The target is C-type lectin domain family 17, member A-like isoform X2, from the oyster Saccostrea cucullata.

Target sequence: MEDITMIQVLILWSAPLLTCADCPTGWKNFQDKCYFLSHTLETWTGASIICQSYHSKLAEPNTHSEIGYLSSEVSSVSAGEFWVGITDIIAENQWIYDSSLTPIEITNWGPNEPDGQQGENCVIMSAWFHGKYADVECHTKRKFICERDKPLIGQIVG

Starting minibinder, 87 residues: QTEMERLDMMARMLLRLAVFAKSKRNAKQARRAAGEDEDEDEDDMSDEEIKEMFKQLLEEAKETLKKATDPEIRRKLNLIIKFLERQ

In silico complex, binder last:
Amino acid sequence: MEDITMIQVLILWSAPLLTCADCPTGWKNFQDKCYFLSHTLETWTGASIICQSYHSKLAEPNTHSEIGYLSSEVSSVSAGEFWVGITDIIAENQWIYDSSLTPIEITNWGPNEPDGQQGENCVIMSAWFHGKYADVECHTKRKFICERDKPLIGQIVG
Amino acid sequence: QTEMERLDMMARMLLRLAVFAKSKRNAKQARRAAGEDEDEDEDDMSDEEIKEMFKQLLEEAKETLKKATDPEIRRKLNLIIKFLERQ
């Protein structure tokens, strides 16, 4: 009976080495990504630069589960307004992701949003709208969300 | 890999410059509506410097497009070029 311990040890040691690294301290874990919700306020471009310094980007929610998760996190912050990586600066009312320059695929606008003055070219997720999108002026200072993929420790190194 | 990184940097420079230029125009229009004098002593980029940077980005994007074979890279470059030609 005790000789089964070699099999139990092998099962434990044969667990997939394809575990993701944990998210960095202060980052939230959801599915295959890590998210940083800032405590500081930045312009949209300042937030983008800070995310880049974290080897990340402004969050680009592109699944319903991701939107739902981030909406919940944003709504838990009193008066929370968080930049995401969505803009129409290149062509008015053509909302694109910052990194890919492709159109957003899932609409998540708050009621009567975008309420679309031509000066409002950047997007927040707003606790007021239960985490839904609003367009705002890009030079205003807001909190922001960075996202990055979890690294695969056993496969990355290089 | 290096080609994608350069395009990514070019796109981010473009977006940052486009946002700055829009902000500057909006502030200028607001001062005119209020009847205030224009204040340009804040060491901001001038309108001429902004136009020169857009021109440099346009030239760089066109040169990069000549070498690009990846369809997604080409799509991004054409979008960038179309925007820059309107500036």

The site combines a target helix bearing Trp44, Thr45 and Gln52 with loops bearing Ile89, Ile90, Asp98, Leu101 and Cys138. Binder helix 1 spans both parts, while helix 3 meets the loops at Ile90 and Leu101. All structures and outcomes here are predicted, not measured. Each candidate is made from, and compared with, the best design so far, called the reference.

## Candidate 1: Ala18His

With Ala18His in helix 1, the modelled interface deteriorates sharply. The alanine methyl rests against target Ile89, whereas the histidine variant cannot be placed reliably on the target. A polar ring is probably too large for this space.

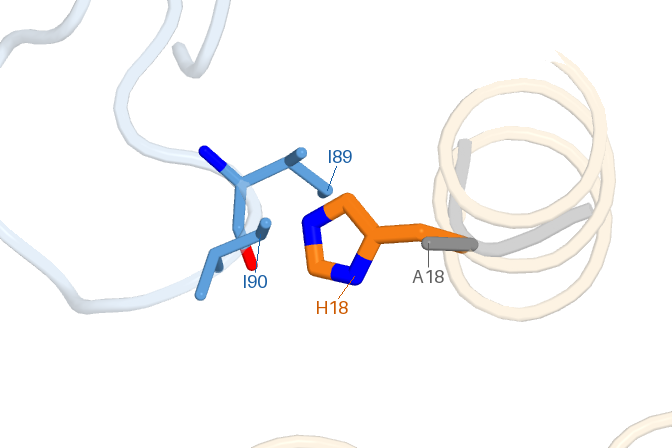
Ala18His is overlaid on the reference pose, with the old side chain gray, the new one orange, and target Ile89 and Ile90 blue. Throughout, dashed lines are the polar contacts of just the one model drawn; only those that persist from model to model count as bonds in the text.

## Candidate 2: Ala18Arg

Ala18Arg also causes a large deterioration, and the starting design remains the reference. Again no dependable pose emerges. Since both a ring and a flexible charged chain fail, the space beside target Ile89 seems to suit something small and nonpolar.

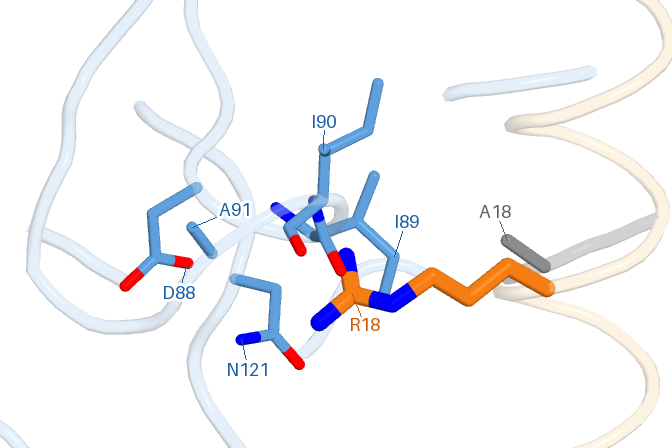
Ala18Arg is overlaid on the reference pose near target Asp88, Ile89, Ile90 and Asn121.

## Candidate 3: Phe54Tyr

Phe54Tyr, in helix 2, improves the modelled interface and is carried forward. Neither ring makes a consistent contact with the target, so the contacts do not explain the benefit of the added hydroxyl.

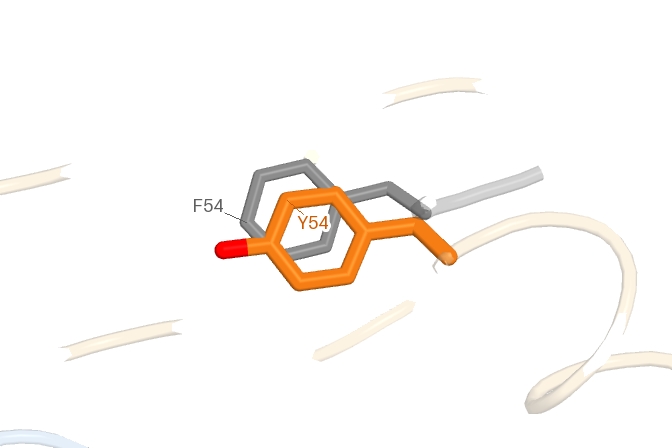
Phe54Tyr is shown with no target residue close enough to draw.

## Candidate 4: Arg16Ile

After Arg16Ile in helix 1, the modelled interface improves greatly, and this candidate becomes the reference. Arginine lies against target Thr45 and Ile49 and hydrogen-bonds to Ser48 and Gln52. Isoleucine gives up those bonds and sits against Thr45, Ser48 and Ile49, while binder Lys22 gains contact with target Asn121. A compact aliphatic group plausibly fits this face of the target helix without the cost of immobilizing a long, charged chain.

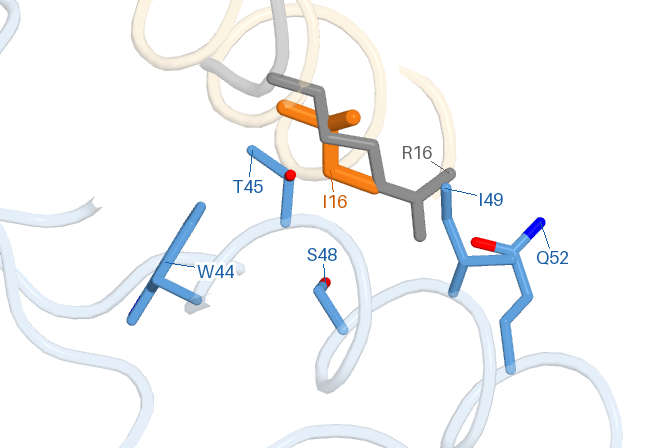
Arg16Ile is shown against target Trp44, Thr45, Ser48, Ile49 and Gln52.

## Candidate 5: Leu15Glu

Leu15Glu, in helix 1, makes the modelled interface deteriorate severely. Leucine bridges target Ile90, Asp98 and Leu101, but the glutamate variant has no trustworthy placement. A carboxylate here would probably be partly buried between hydrophobic side chains and repelled by Asp98.

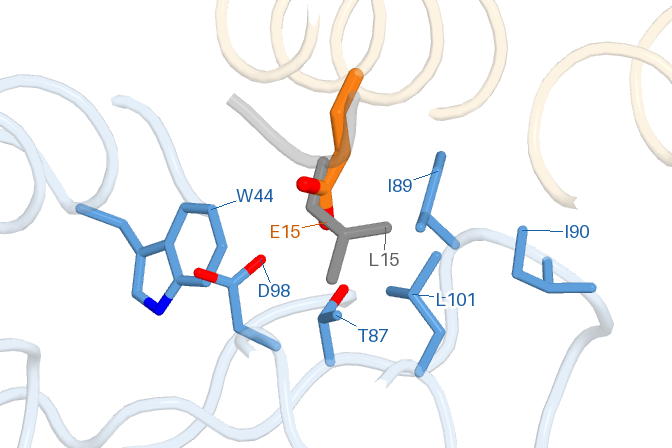
Leu15Glu is shown among target residues including Ile89, Ile90, Asp98 and Leu101.

## Candidate 6: Ala11Lys

With Ala11Lys in helix 1, the modelled interface deteriorates. Lysine keeps alanine's contact with target Leu101 and adds a salt bridge to Asp98 and a hydrogen bond to its backbone. Binder Arg12 also gains a hydrogen bond to target Gln52. However, binder Leu15 loses target Asp98 and Leu101, and binder Ile16 loses Ser48. The new polar bonds apparently do not repay the disturbed packing.

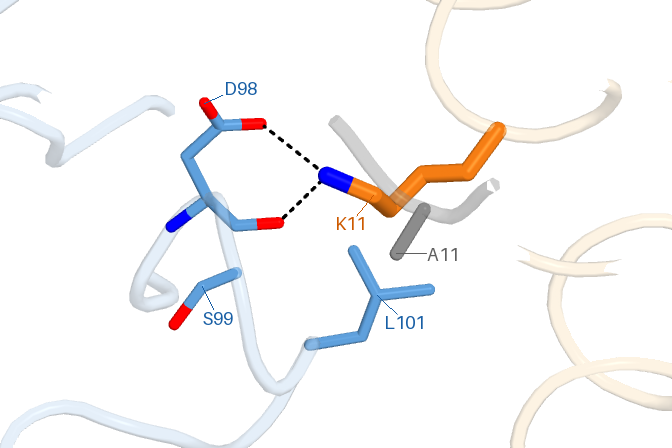
Ala11Lys is shown beside target Asp98, Ser99 and Leu101.

## Candidate 7: Asn26Thr and Phe83Tyr

Together, Asn26Thr in helix 1 and Phe83Tyr in helix 3 improve the modelled interface, and both enter the reference. Threonine reaches target Gly119, where asparagine has no lasting partner. Tyrosine keeps the ring's contact with target Ile90 and extends it to Ile89. Meanwhile, binder Lys22 and Leu79 lose packing against target Asn121 and Ile90, respectively. Broader coverage of the loops may explain the gain, but neither substitution can be credited alone.

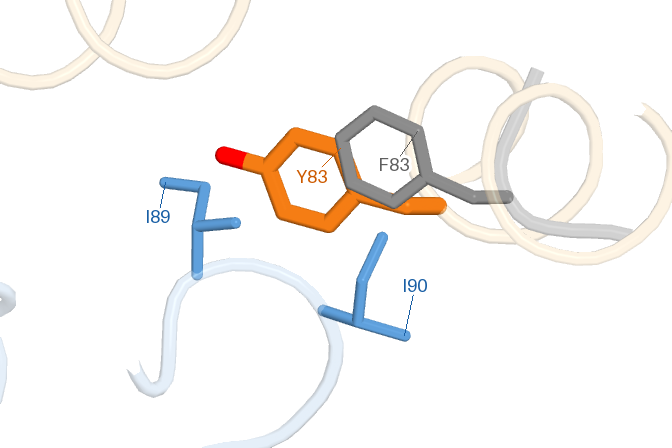
Phe83Tyr is shown with target Ile89 and Ile90.

## Candidate 8: Arg12Lys

Arg12Lys, in helix 1, leaves the modelled interface essentially unchanged and is not kept. Arginine only grazes target Gln52 and Lys57, and lysine similarly brushes Gln52 and Ser99. Exchanging positive side chains at this margin seems to matter little, even though binder Met9 loses contact with Gln52.

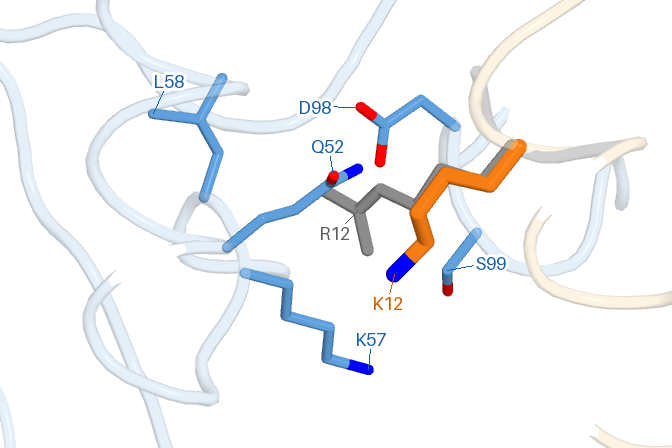
Arg12Lys is shown near target Gln52, Lys57, Asp98 and Ser99.

## Candidate 9: Arg12Trp and Val19Gln

When Arg12Trp and Val19Gln are combined in helix 1, the modelled interface deteriorates. Tryptophan replaces arginine's glancing contacts with packing against target Ser48 and Gln52. Glutamine retains valine's target neighbours Trp44, Thr45, Ile89 and Cys138, adds Cys122 and hydrogen-bonds to Thr87. Elsewhere, binder Ile16 trades target Ser48 for Trp44, and binder Lys22 and Thr26 lose Ile89 and Gly119, respectively. A longer, polar side chain in valine's largely hydrophobic niche may be costly, although the tryptophan could also be responsible.

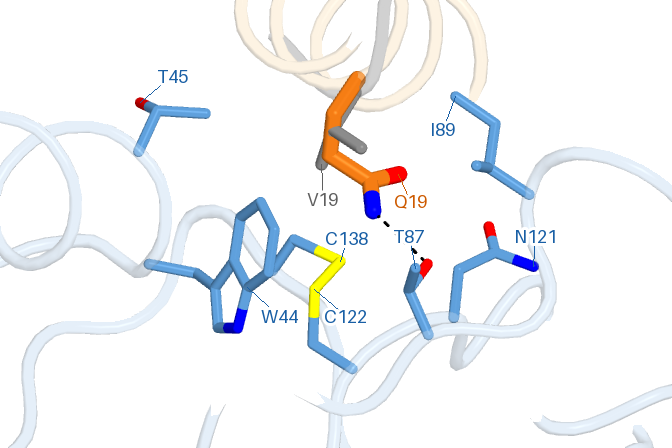
Val19Gln is shown among target Trp44, Thr45, Thr87, Ile89, Cys122 and Cys138.

## Candidate 10: Met9Phe

With Met9Phe in helix 1, the modelled interface holds steady, and the reference stands. Either side chain leans on target Gln52, and binder Arg12 gains a hydrogen bond to that residue. An aromatic ring appears to offer no advantage against this polar edge.

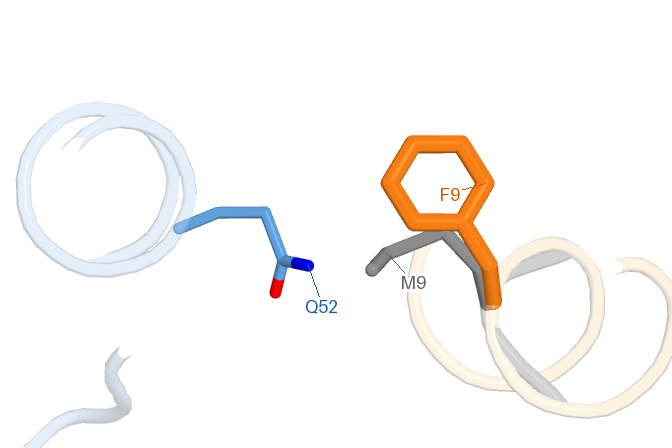
Met9Phe is shown next to target Gln52.

## Candidate 11: Ser23Tyr and Arg75Met

Ser23Tyr in helix 1 and Arg75Met in helix 3 bring a large deterioration of the modelled interface. Tyrosine, like serine, contacts target His139. Arginine hydrogen-bonds to the backbone of target Ser100 and Leu101, whereas methionine, lacking a side-chain donor, merely skims Ser100. Binder Met9 and Thr26 also part from target Gln52 and Gly119. The missing backbone bonds are a plausible cause, but the added bulk at position 23 cannot be excluded.

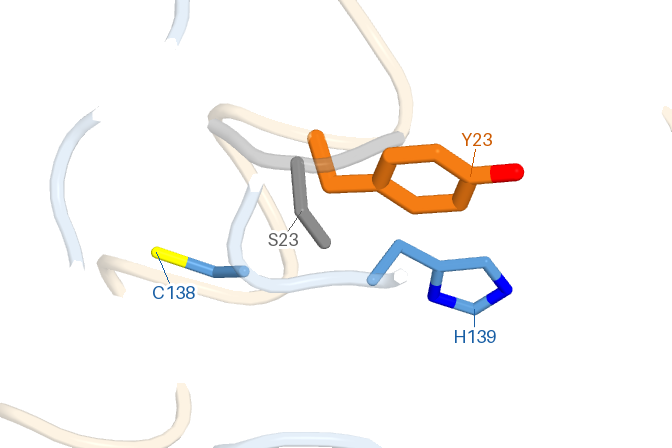
Ser23Tyr is shown beside target Cys138 and His139.

## Candidate 12: Ile16Arg

Ile16Arg restores the starting residue, and the modelled interface deteriorates steeply. Arginine keeps isoleucine's contacts with target Thr45 and Ser48, adds Ile49 and recovers its hydrogen bonds to Ser48 and Gln52. Binder Ala11, Leu15 and Ala18 gain contacts, while Met9, Thr26 and Tyr83 lose target Gln52, Gly119 and Ile89, respectively. This mirrors candidate 4 and supports the inference that compact packing outweighs hydrogen bonding here.

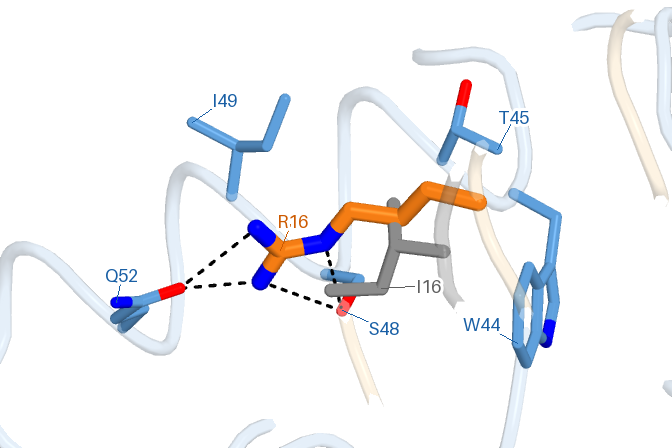
Ile16Arg is shown against target Trp44, Thr45, Ser48, Ile49 and Gln52.

## Candidate 13: Tyr54Phe and Lys66Ala

Tyr54Phe and Lys66Ala, both in helix 2, leave the modelled interface about the same and are not adopted. Neither position steadily engages the target before or after. Because this pair undoes candidate 3 at no evident cost, the benefit of Tyr54 may depend on context, or Lys66Ala may offset its removal.

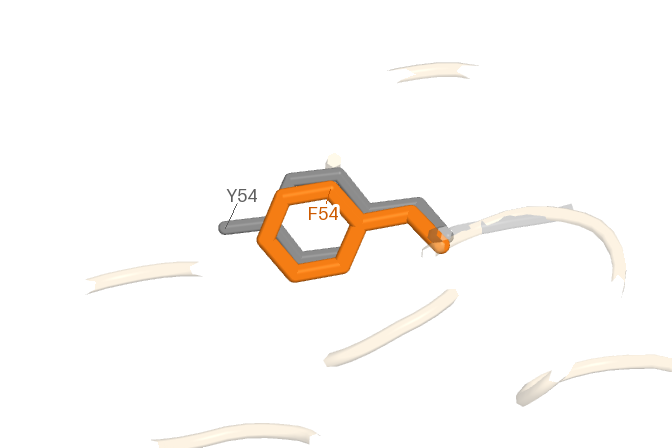
Tyr54Phe is shown with no target residue within drawing range.

## Candidate 14: Ser23Glu and Tyr83Met

With Ser23Glu and Tyr83Met, the modelled interface deteriorates. Glutamate adds target Cys138 to serine's His139 contact, and methionine keeps target Ile90 but exchanges Ile89 for Leu101. Binder Asp8 and Ala11 gain loop contacts, Met9 and Thr26 lose their partners, and Arg75 loses its bond to target Ser100. Removing the ring from Ile89 may contribute, though the new charge at position 23 is not tested separately.

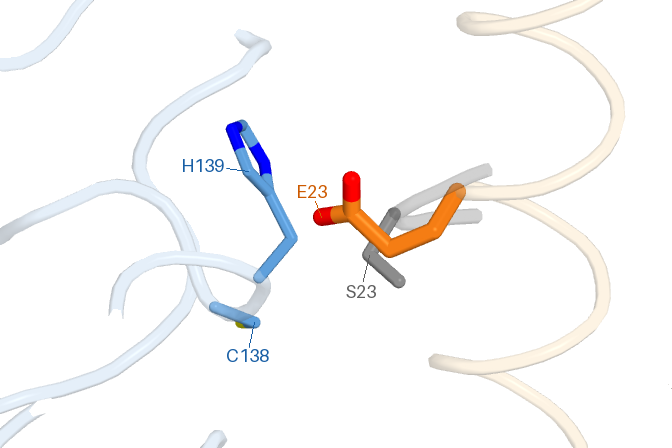
Ser23Glu is shown beside target Cys138 and His139.

## Candidate 15: Arg86Ser

Arg86Ser, in helix 3, has little effect on the modelled interface, so arginine stays. It hydrogen-bonds to the backbone of target Ile90, while the shorter serine finds no regular partner. This bond near the binder's C terminus appears dispensable.

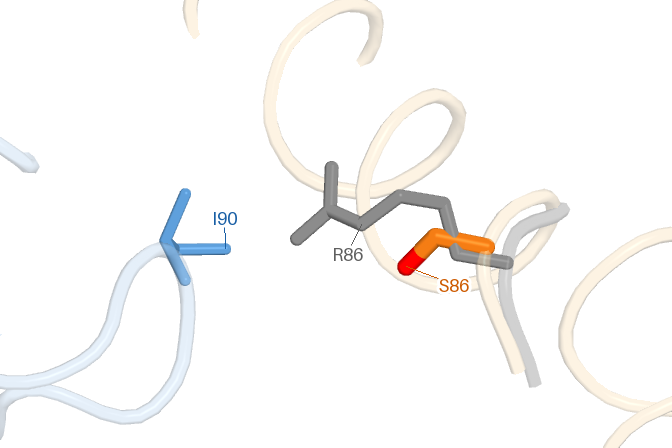
Arg86Ser is shown near target Ile90.

## Candidate 16: Phe20Tyr and Tyr83Phe

Pairing Phe20Tyr in helix 1 with Tyr83Phe makes the modelled interface deteriorate. Contact between position 20 and target Thr45 becomes marginal, and position 83 keeps target Ile90 but loses Ile89. Binder Asp8, Ala11 and Arg12 gain loop contacts as Met9, Ser23 and Thr26 lose their partners. Adding a hydroxyl to one ring or removing it from the other could each account for the decline.

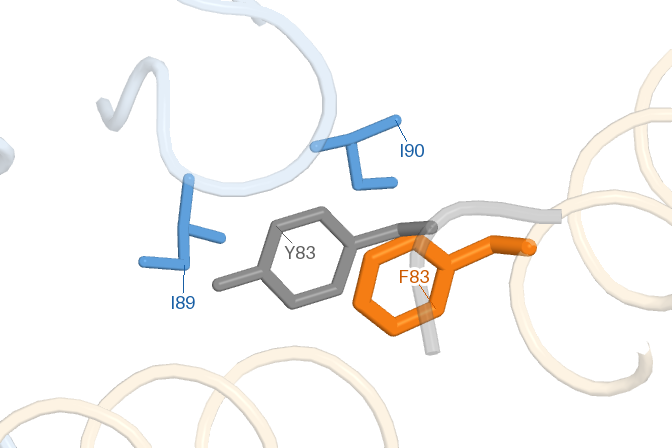
Tyr83Phe is shown with target Ile89 and Ile90.

## Candidate 17: Ile16Tyr and Tyr83Phe

With Ile16Tyr and Tyr83Phe, the modelled interface deteriorates greatly. Tyr16 keeps target Thr45 and Ser48 and adds Ile49, while Phe83 again loses Ile89. Binder Met9 and Val19 separate from target Gln52 and Thr45, and binder Lys22 loses its hydrogen bond to Asn121. A bulky ring at position 16 may displace helix 1, although its effect is not isolated.

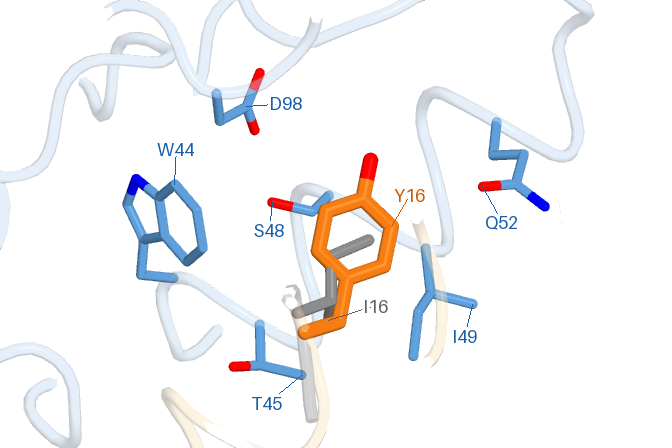
Ile16Tyr is shown against target Trp44, Thr45, Ser48, Ile49 and Gln52.

## Final design and target preferences

The best design is candidate 7, carrying Arg16Ile, Asn26Thr, Phe54Tyr and Phe83Tyr. Its interface is confidently predicted and greatly improved over the starting model.

Final sequence: QTEMERLDMMARMLLILAVFAKSKRTAKQARRAAGEDEDEDEDDMSDEEIKEMYKQLLEEAKETLKKATDPEIRRKLNLIIKYLERQ

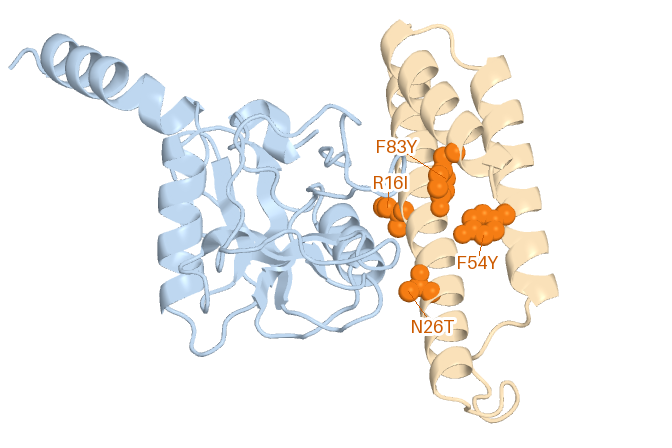
The final complex is shown with the target pale blue, the binder pale orange and the substituted side chains as orange spheres.

The predictions favor a nonpolar face on binder helix 1: leucine at 15 between target Ile90 and Leu101, a compact aliphatic residue at 16 against Thr45 and Ser48, and a small residue at 18 near Ile89. Evidence from paired substitutions more tentatively supports valine at 19 beside target Trp44 and Cys138, serine at 23 by His139, and threonine at 26 by Gly119. Binder Lys22 adds hydrogen bonds to target Asn121 and the Gln118 backbone, though it is never varied.

On helix 3, the favored models place Tyr83 across target Ile89 and Ile90 and a hydrogen-bond donor, Arg75, at the Ser100 and Leu101 backbone, again on paired evidence. Binder Lys76, Leu79 and Ile80 gather around target Leu101. Binder positions 9, 12 and 86 tolerate the single substitutions tried.

The predictions disfavor glutamate at 15, large polar residues at 18, lysine at 11, and arginine or probably tyrosine at 16. At this site, they generally reward well-fitted nonpolar packing over extra polar bonds that disturb it.